# Fitting a minibinder to holo-[acyl-carrier-protein] synthase

The surface covered by the binder is mostly β-strand, formed by the target's N-terminal stretch and by two later strands with the loop between them. The target is holo-[acyl-carrier-protein] synthase from Pleomorphochaeta sp., and the binder is a 66-residue, three-helix protein. All structures and binding effects here are predicted from computer models, not measured.

Target sequence: MNKIGVDIVNIERISKLNDYAIKRLFNKVEVDKANSITNEKSRVEFLAGRFAAKEALAKALGVGFTKLIPSEIVITNLDSGQPEIKIEGKTLDAYPNLEMQVSISHDYPCAVAVVLVEDLNGKS

Starting binder: QSEKDKEIAEAIDELAEELLGGDERAKKRLKEQFEKIVEQLDDKERKVFLKILKKIIEMVKKRHKQ

Computed backbone of the complex, before any changes:
Amino acid sequence: MNKIGVDIVNIERISKLNDYAIKRLFNKVEVDKANSITNEKSRVEFLAGRFAAKEALAKALGVGFTKLIPSEIVITNLDSGQPEIKIEGKTLDAYPNLEMQVSISHDYPCAVAVVLVEDLNGKS
Amino acid sequence: QSEKDKEIAEAIDELAEELLGGDERAKKRLKEQFEKIVEQLDDKERKVFLKILKKIIEMVKKRHKQ
Repeated sequence: MNKIGVDIVNIERISKLNDYAIKRLFNKVEVDKANSITNEKSRVEFLAGRFAAKEALAKALGVGFTKLIPSEIVITNLDSGQPEIKIEGKTLDAYPNLEMQVSISHDYPCAVAVVLVEDLNGKS
Repeated sequence: QSEKDKEIAEAIDELAEELLGGDERAKKRLKEQFEKIVEQLDDKERKVFLKILKKIIEMVKKRHKQ
């Protein structure tokens, strides 16, 4: 079963988030990576892309962040630079067999993500 | 406005085909989501959005050639 989601995020929205909001919306892996980025514009774009990907996943599944815990959605980069998206924790317990692909790009002031989801338990 | 919307619609169609070729239901869902996004964008944002869509299309095409 293939599902698709897309979302756009204004990068400046991310620059206005306080520390509490950042910890609610992003995984520690993502926060640690963001903190290693010294250029502020690049750091905000990085986080905006991750947030757009999380919203795109929610749209693909037809749910909101009441069923998906944003900090349990983790976007990392492969050695090639290509992003990958995984879930963990209680979110993984709820959706244990998702195969996901993500594409992220930005051009100030916008970041866009597209997420393709196959739910292997939903095949029948 | 109308011409920019046409360019965006064409880019959306191209992306839908590259990602979801053969899955008409998924392509329709993608187009509906994009249409809602475009409705909320001003003219400047639509120009930026189109540039981003073209970048994503190129990334997807490169991935498919592997």

Every mutation is in the binder, and each step is made on, and compared with, the best design so far.

## Step 1: Ala26→Leu, Lys51→Arg

Ala26, in helix 2, grazes target Asn2 and Ile4, while Lys51, in helix 3, grazes target Asp107. Do these mutations improve, impair or maintain binding?

Prediction: They likely improve it, and both are kept. Leu26 packs against target Asn2, Lys3 and Ile4, and Arg51 forms a salt bridge with target Asp107, as does binder Lys55. Added nonpolar contact and charge pairing may both contribute.

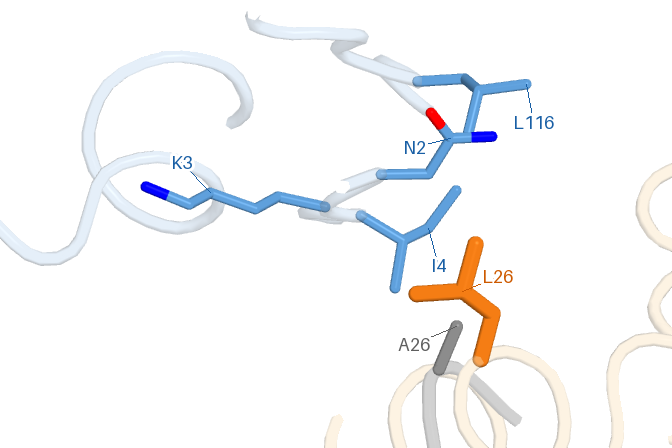
Ala26→Leu beside target Asn2, Lys3 and Ile4, with the old side chain gray, the new one orange and target residues blue. In every panel, a dashed line is a polar contact in that particular model; some don't hold up in repeat predictions, and the text doesn't count them.

## Step 2: Arg29→Glu, Ile56→Leu

Arg29, in helix 2, rests on target Ile4, and Ile56, in helix 3, on target Ser105 and Val112. Is this variant worse at binding?

Prediction: No, it is better, and both mutations carry forward. Glu29 still meets target Ile4, while Leu56 adds target Ser103 and Ile104 to its contacts. Leucine's shape may suit this strand, though the two effects cannot be separated.

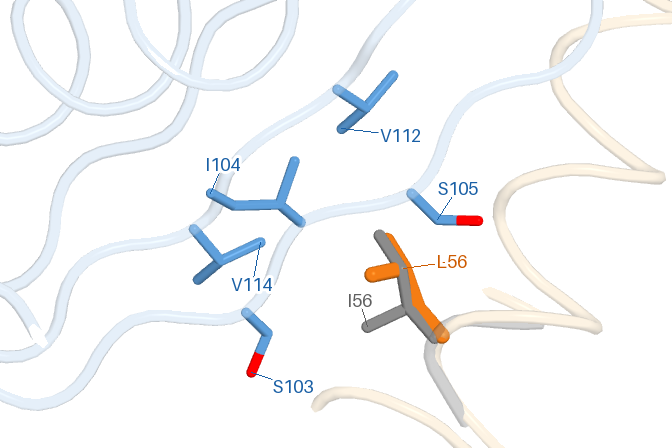
Ile56→Leu with target Ser103, Ile104, Ser105 and Val112.

## Step 3: Leu19→Met, Met59→Gln

Leu19, in helix 1, contacts target Val114, and Met59, in helix 3, brushes target Ile104 and Ser105. Would these mutations make the binder better?

Prediction: Probably not; it looks unchanged, so neither is adopted. Met19 preserves the nonpolar contact, and Gln59 hydrogen-bonds to the backbone of target Ile104. Binder Leu56 leaves target Val112, possibly offsetting any gain.

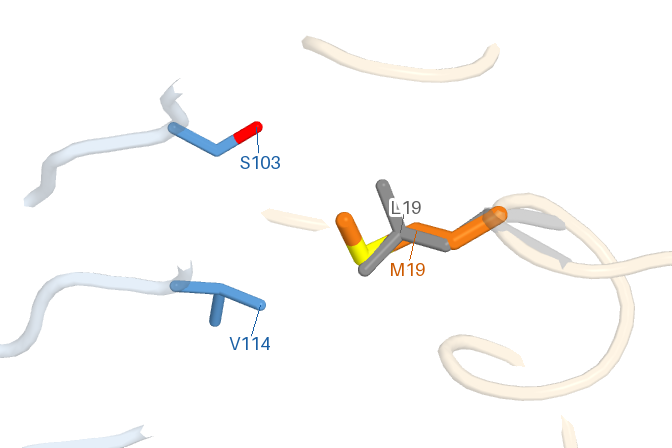
Leu19→Met near target Ser103 and Val114.

## Step 4: Glu29→Phe, Phe34→Leu

Glu29 lies against target Ile4, and Phe34, also in helix 2, against target Val6 and Val114. Could you check whether this version is the better binder?

Prediction: No, it is a poorer one, and is set aside. Leu34 retains only target Val6, Phe29 hardly reaches target Ile4, and binder Arg25 loses its hydrogen bond to the backbone of target Asn2. The bulky ring may unsettle this end of the interface.

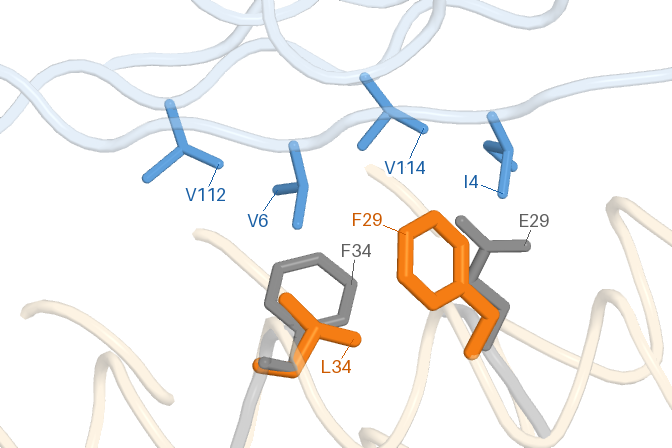
Phe34→Leu and Glu29→Phe with target Ile4, Val6 and Val114.

## Step 5: Gln33→Leu, Phe34→Leu

Gln33, in helix 2, hydrogen-bonds to the backbone of target Ile4 and Val6, and Phe34 touches target Val6 and Val114. Does binding improve, weaken or hold?

Prediction: It likely holds, and the best design so far stays. Leu34 again keeps only target Val6. Leu33 cannot form the side-chain hydrogen bonds, but its packing on target Ile4 and Val6 may compensate.

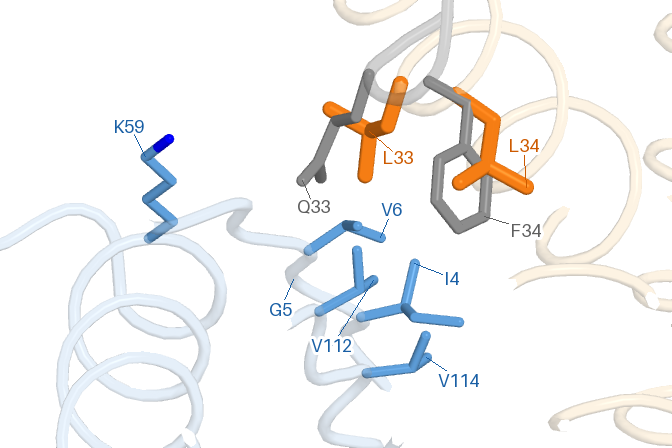
Gln33→Leu and Phe34→Leu along target Ile4, Gly5 and Val6.

## Step 6: Leu26→Val, Glu29→Pro, Leu30→Met, Gln66→Asn

In helix 2, Leu26 covers target Asn2 through Ile4, Glu29 meets target Ile4, and Leu30 spans target Ile4 and Val6. Terminal Gln66 skims target Gln82. Is this variant worse at binding?

Prediction: Yes, far worse, and it is dropped. Val26 loses target Lys3, Met30 loses target Val6, Pro29 scarcely meets target Ile4, and Asn66 has no lasting contact. Proline, which lacks a backbone NH, may also distort the helix.

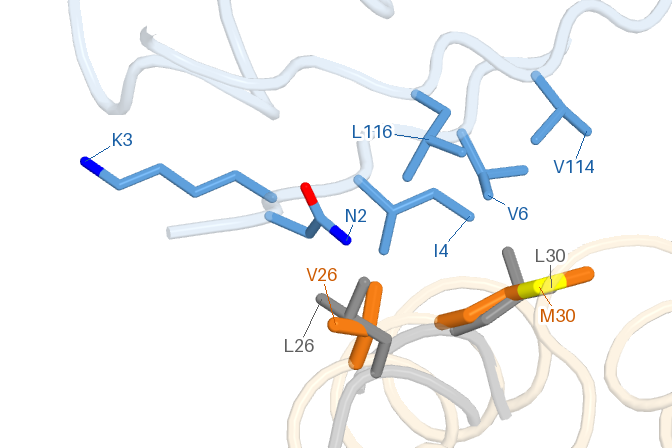
Leu26→Val and Leu30→Met near target Asn2, Lys3, Ile4 and Val6.

## Step 7: Leu19→Ala, Val48→Thr

Leu19 touches target Val114, while Val48, in helix 3, sits against target Asp107, Pro109 and Cys110. Would these mutations make the binder better?

Prediction: Probably not; it looks worse, so neither is kept. Ala19 falls short of the target, and Thr48 loses target Pro109. Both mutations remove nonpolar surface, which plausibly loosens the packing.

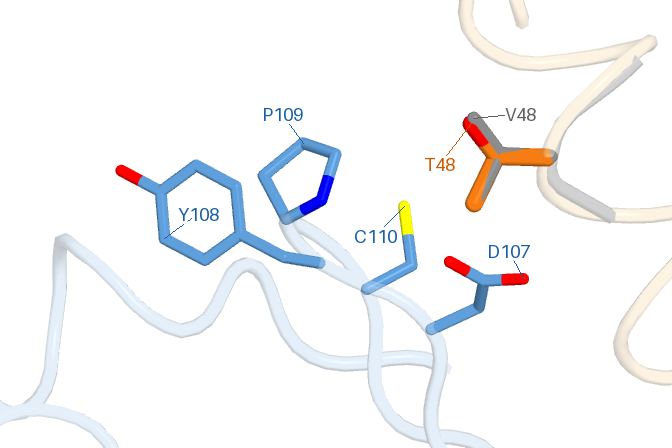
Val48→Thr beside target Asp107, Tyr108, Pro109 and Cys110.

## Step 8: Leu26→Arg, Ile52→Met

Leu26 covers target Asn2 through Ile4. Ile52, in helix 3, nestles among target Ser105, His106, Asp107, Cys110 and Val112. Is this version the better binder?

Prediction: No, it is much poorer, and is discarded. Met52 adds target Ala111 and a backbone hydrogen bond to target Ser105, but Arg26 retains only target Asn2. Binder Leu19 and Phe49 also lose target Val114 and Val112, respectively. The lost hydrophobic packing may outweigh the additions.

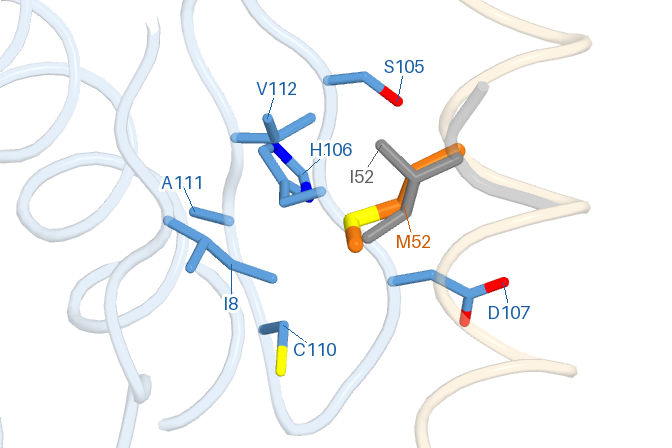
Ile52→Met among target Ser105, His106, Asp107, Cys110, Ala111 and Val112.

## Step 9: Leu30→Glu, Arg63→Leu

Leu30 lies on target Ile4 and Val6. Arg63, in helix 3, touches target Gln82 and hydrogen-bonds to target Ser103 and the backbone of target Val102. Do these mutations improve, impair or maintain binding?

Prediction: They likely impair it severely, and are not kept. No reliable bound arrangement emerges, so the new contacts are unknown. Putting a charge on a hydrophobic patch and removing a hydrogen-bonding side chain could each be costly.

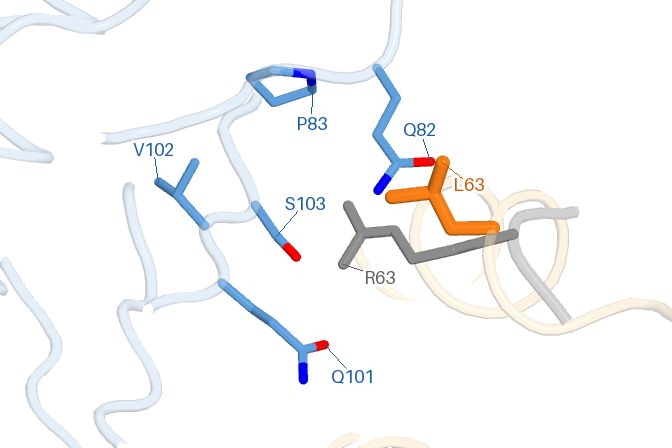
Arg63→Leu, overlaid on the earlier design's pose, near target Gln82, Val102 and Ser103.

## Step 10: Arg25→Gln, Arg51→Lys, Ile52→Ser, Leu56→Arg

Arg25, in helix 2, touches target Met1 and bonds to the backbone of target Asn2, while Arg51 pairs with target Asp107. Ile52 and Leu56 together cover target Ser103 through Asp107, Cys110 and Val112. Is this variant worse at binding?

Prediction: Yes, far worse, and it is abandoned. The model cannot place the binder with confidence. Small, polar Ser52 and charged Arg56 probably strip helix 3 of much of its hydrophobic face.

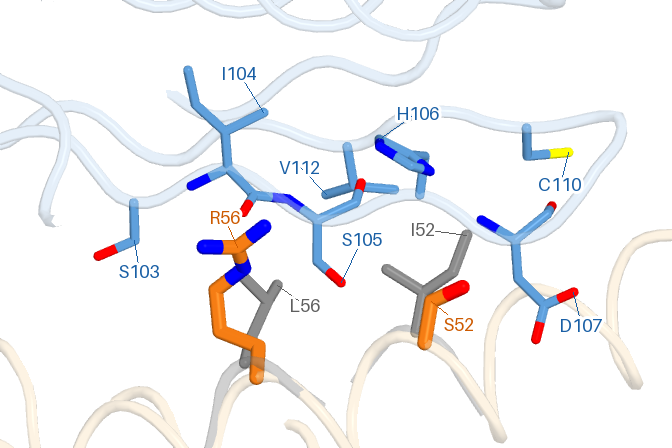
Leu56→Arg and Ile52→Ser, overlaid on the earlier design's pose, near target Ser103, Ser105, Cys110 and Val112.

## Step 11: Ile12→Arg, Phe34→Leu, Met59→Gln, His64→Asn

Ile12, in helix 1, and His64, in helix 3, make no lasting target contact. Phe34 meets target Val6 and Val114, and Met59 brushes target Ile104 and Ser105. Would these mutations make the binder better?

Prediction: Probably, yes, and all four carry forward. Gln59 hydrogen-bonds to the backbone of target Ile104, Leu34 keeps target Val6, and binder Leu41 gains target Ile8. Arg12 and Asn64 stay clear of the target. Gln59 and Leu34 each appeared earlier without a predicted gain, so the contacts do not fully explain this result.

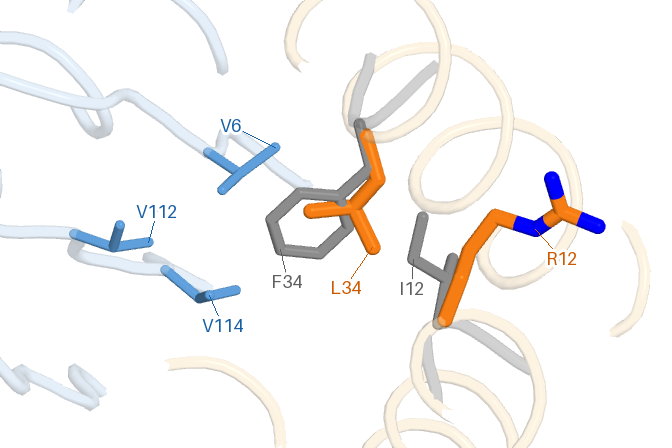
Phe34→Leu and Ile12→Arg, shown with target Val6, Val112 and Val114.

## Step 12: Gln33→Lys, Leu56→Ser

Gln33 bonds to the backbone of target Ile4 and Val6 and now also touches target Lys59. Leu56 lies along target Ser103 through Ser105. Can you tell whether this version binds better?

Prediction: No, it binds far more poorly, and is dropped. Lys33 packs on target Ile4 and Val6 without the hydrogen bonds, and Ser56 trades its packing for a hydrogen bond to target Ser105. Since Leu33 seemed tolerable, likelier causes are the shrunken side chain at 56 or repulsion between binder Lys33 and target Lys59.

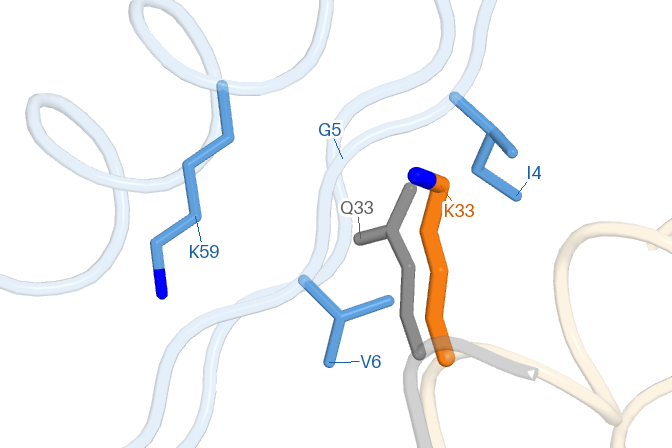
Gln33→Lys near target Ile4, Gly5, Val6 and Lys59.

## Step 13: Asp23→Asn, Lys44→Ala, Glu58→Ala, Lys65→Ala

Asp23 is in a loop and the others are in helix 3, all without steady target contact. Does binding improve, weaken or hold?

Prediction: It likely holds, and the best design so far stays. The replacements also remain off the target, which probably explains why removing these charges matters little.

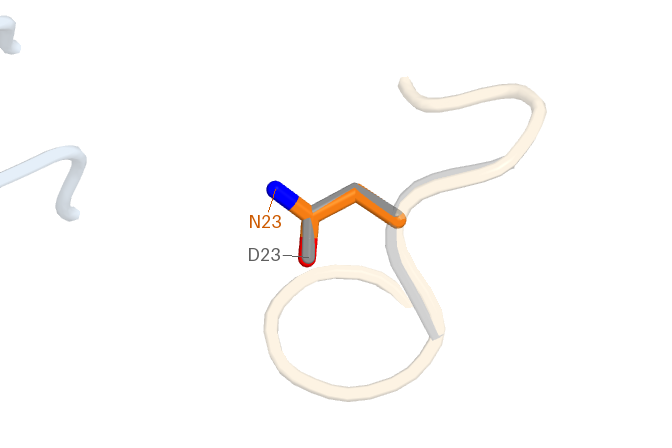
Asp23→Asn, with no target residue near enough to draw.

## Step 14: Asp23→Asn, Lys28→Arg

Neither Asp23 nor Lys28, in helix 2, consistently touches the target. Is this variant worse at binding?

Prediction: No, the two are comparable, and nothing is adopted. Asn23 and Arg28 remain outside the interface. Binder Leu56 regains target Val112, a contact that comes and goes without tracking the outcome.

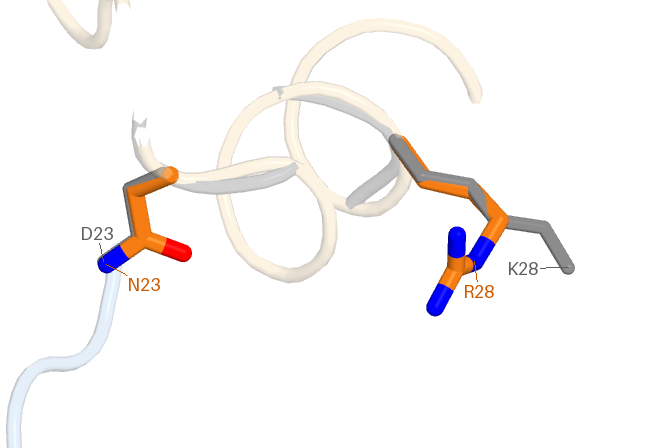
Asp23→Asn and Lys28→Arg, with no target residue close enough to show.

## Step 15: Leu26→Ala, Glu29→Asp, Leu30→Pro, Ile37→Tyr

These helix 2 residues run along the target's N-terminal strand: Leu26 on Asn2 through Ile4, Glu29 on Ile4, Leu30 on Ile4 and Val6, and Ile37 on Val6 through Ile8. Would the mutations make the binder better?

Prediction: Probably not; it looks far worse, and is discarded. Tyr37 hydrogen-bonds to target Lys59 and the backbone of target Val6. However, Ala26 loses contact, Asp29 only grazes target Ile4, and Pro30 loses target Val6. Thinner packing and a proline within the helix probably outweigh the new bonds.

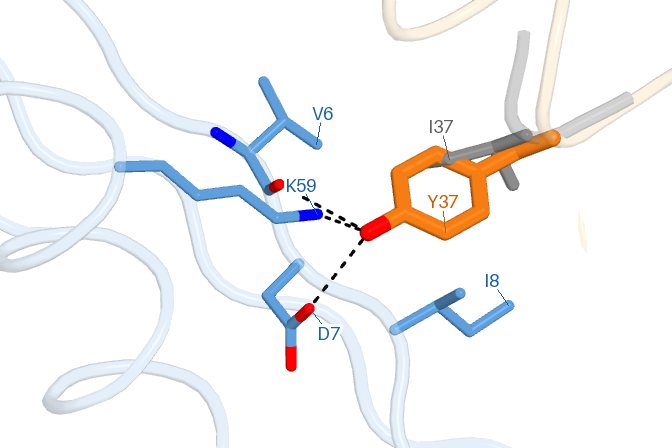
Ile37→Tyr with target Val6, Asp7, Ile8 and Lys59.

## Step 16: Leu19→Arg, Leu26→Tyr, Glu29→Arg, Leu56→Tyr

Leu19 meets target Val114, Leu26 target Asn2 through Ile4, Glu29 target Ile4, and Leu56 target Ser103 through Ser105. Is this version the better binder?

Prediction: No, it is much poorer, and is not kept. Arg19 shifts to target Ile4 and Leu116, while Arg29 moves to target Met1 and Asn2. Tyr26 loses target Ile4, and Tyr56 exchanges target Ile104 and Ser105 for Val114. These larger side chains may prevent close seating on the strands.

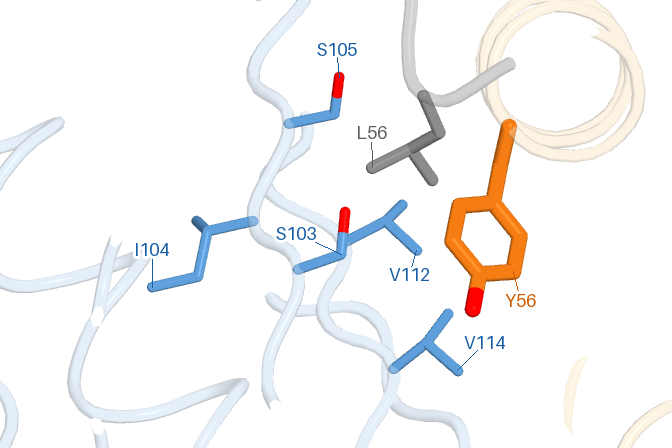
Leu56→Tyr near target Ser103, Ile104, Ser105 and Val114.

## Step 17: Leu20→Gln, Leu34→Tyr

Leu20, in helix 1, rests on target Leu116, and Leu34 on target Val6. Do these mutations improve, impair or maintain binding?

Prediction: They likely impair it greatly, and neither is kept. Gln20 still contacts target Leu116, but Tyr34 hardly reaches target Val6. Phenylalanine was accommodated at 34, so tyrosine's hydroxyl is more suspect than its ring, and the polar amide at 20 may also suit its nonpolar surroundings poorly.

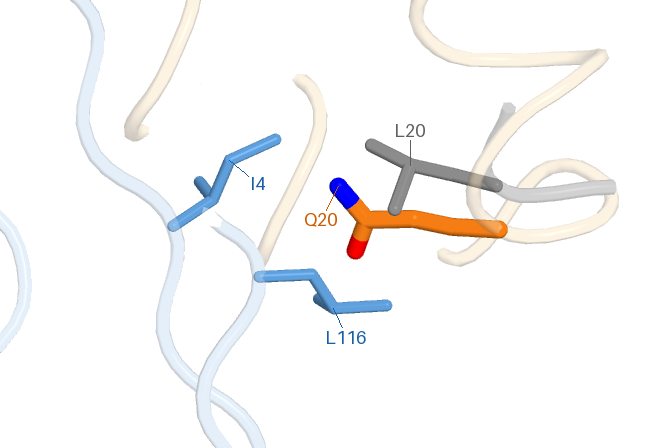
Leu20→Gln near target Ile4 and Leu116.

## What this target wants from a binder

The best design overall comes from step 11 and includes the mutations of steps 1 and 2. It is predicted to bind far better than the starting binder, with a confidently modelled interface.

Final binder: QSEKDKEIAEARDELAEELLGGDERLKKELKEQLEKIVEQLDDKERKVFLRILKKLIEQVKKRNKQ

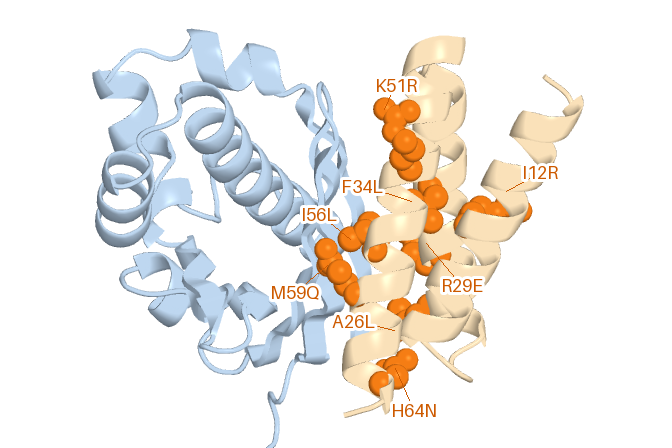
The final complex, with the target pale blue, the binder pale orange and side chains changed from the start as orange spheres.

The predictions favor medium-sized hydrophobic side chains across the strands. Binder Leu26, Leu30, Leu34 and Ile37 follow the target's N-terminal strand, notably Ile4, Val6 and Ile8, while binder Leu19 and Leu20 cover target Val114 and Leu116. In helix 3, Val48, Phe49, Ile52 and Leu56 cover the target from Ser103 to Val112.

Around this core, the models favor polar partners. Binder Arg51 and Lys55 pair with target Asp107, and binder Arg25, Gln33, Gln59 and Arg63 hydrogen-bond to the target's backbone, although leucine also appears tolerable at 33.

The predictions argue against prolines within helix 2, and against charged, polar or much smaller replacements in the hydrophobic core, including tyrosine at 26, 34 or 56. The tested surface changes at 23, 28, 44, 58 and 65 appear neutral. Because mutations always came in groups, these preferences are inferences from combinations.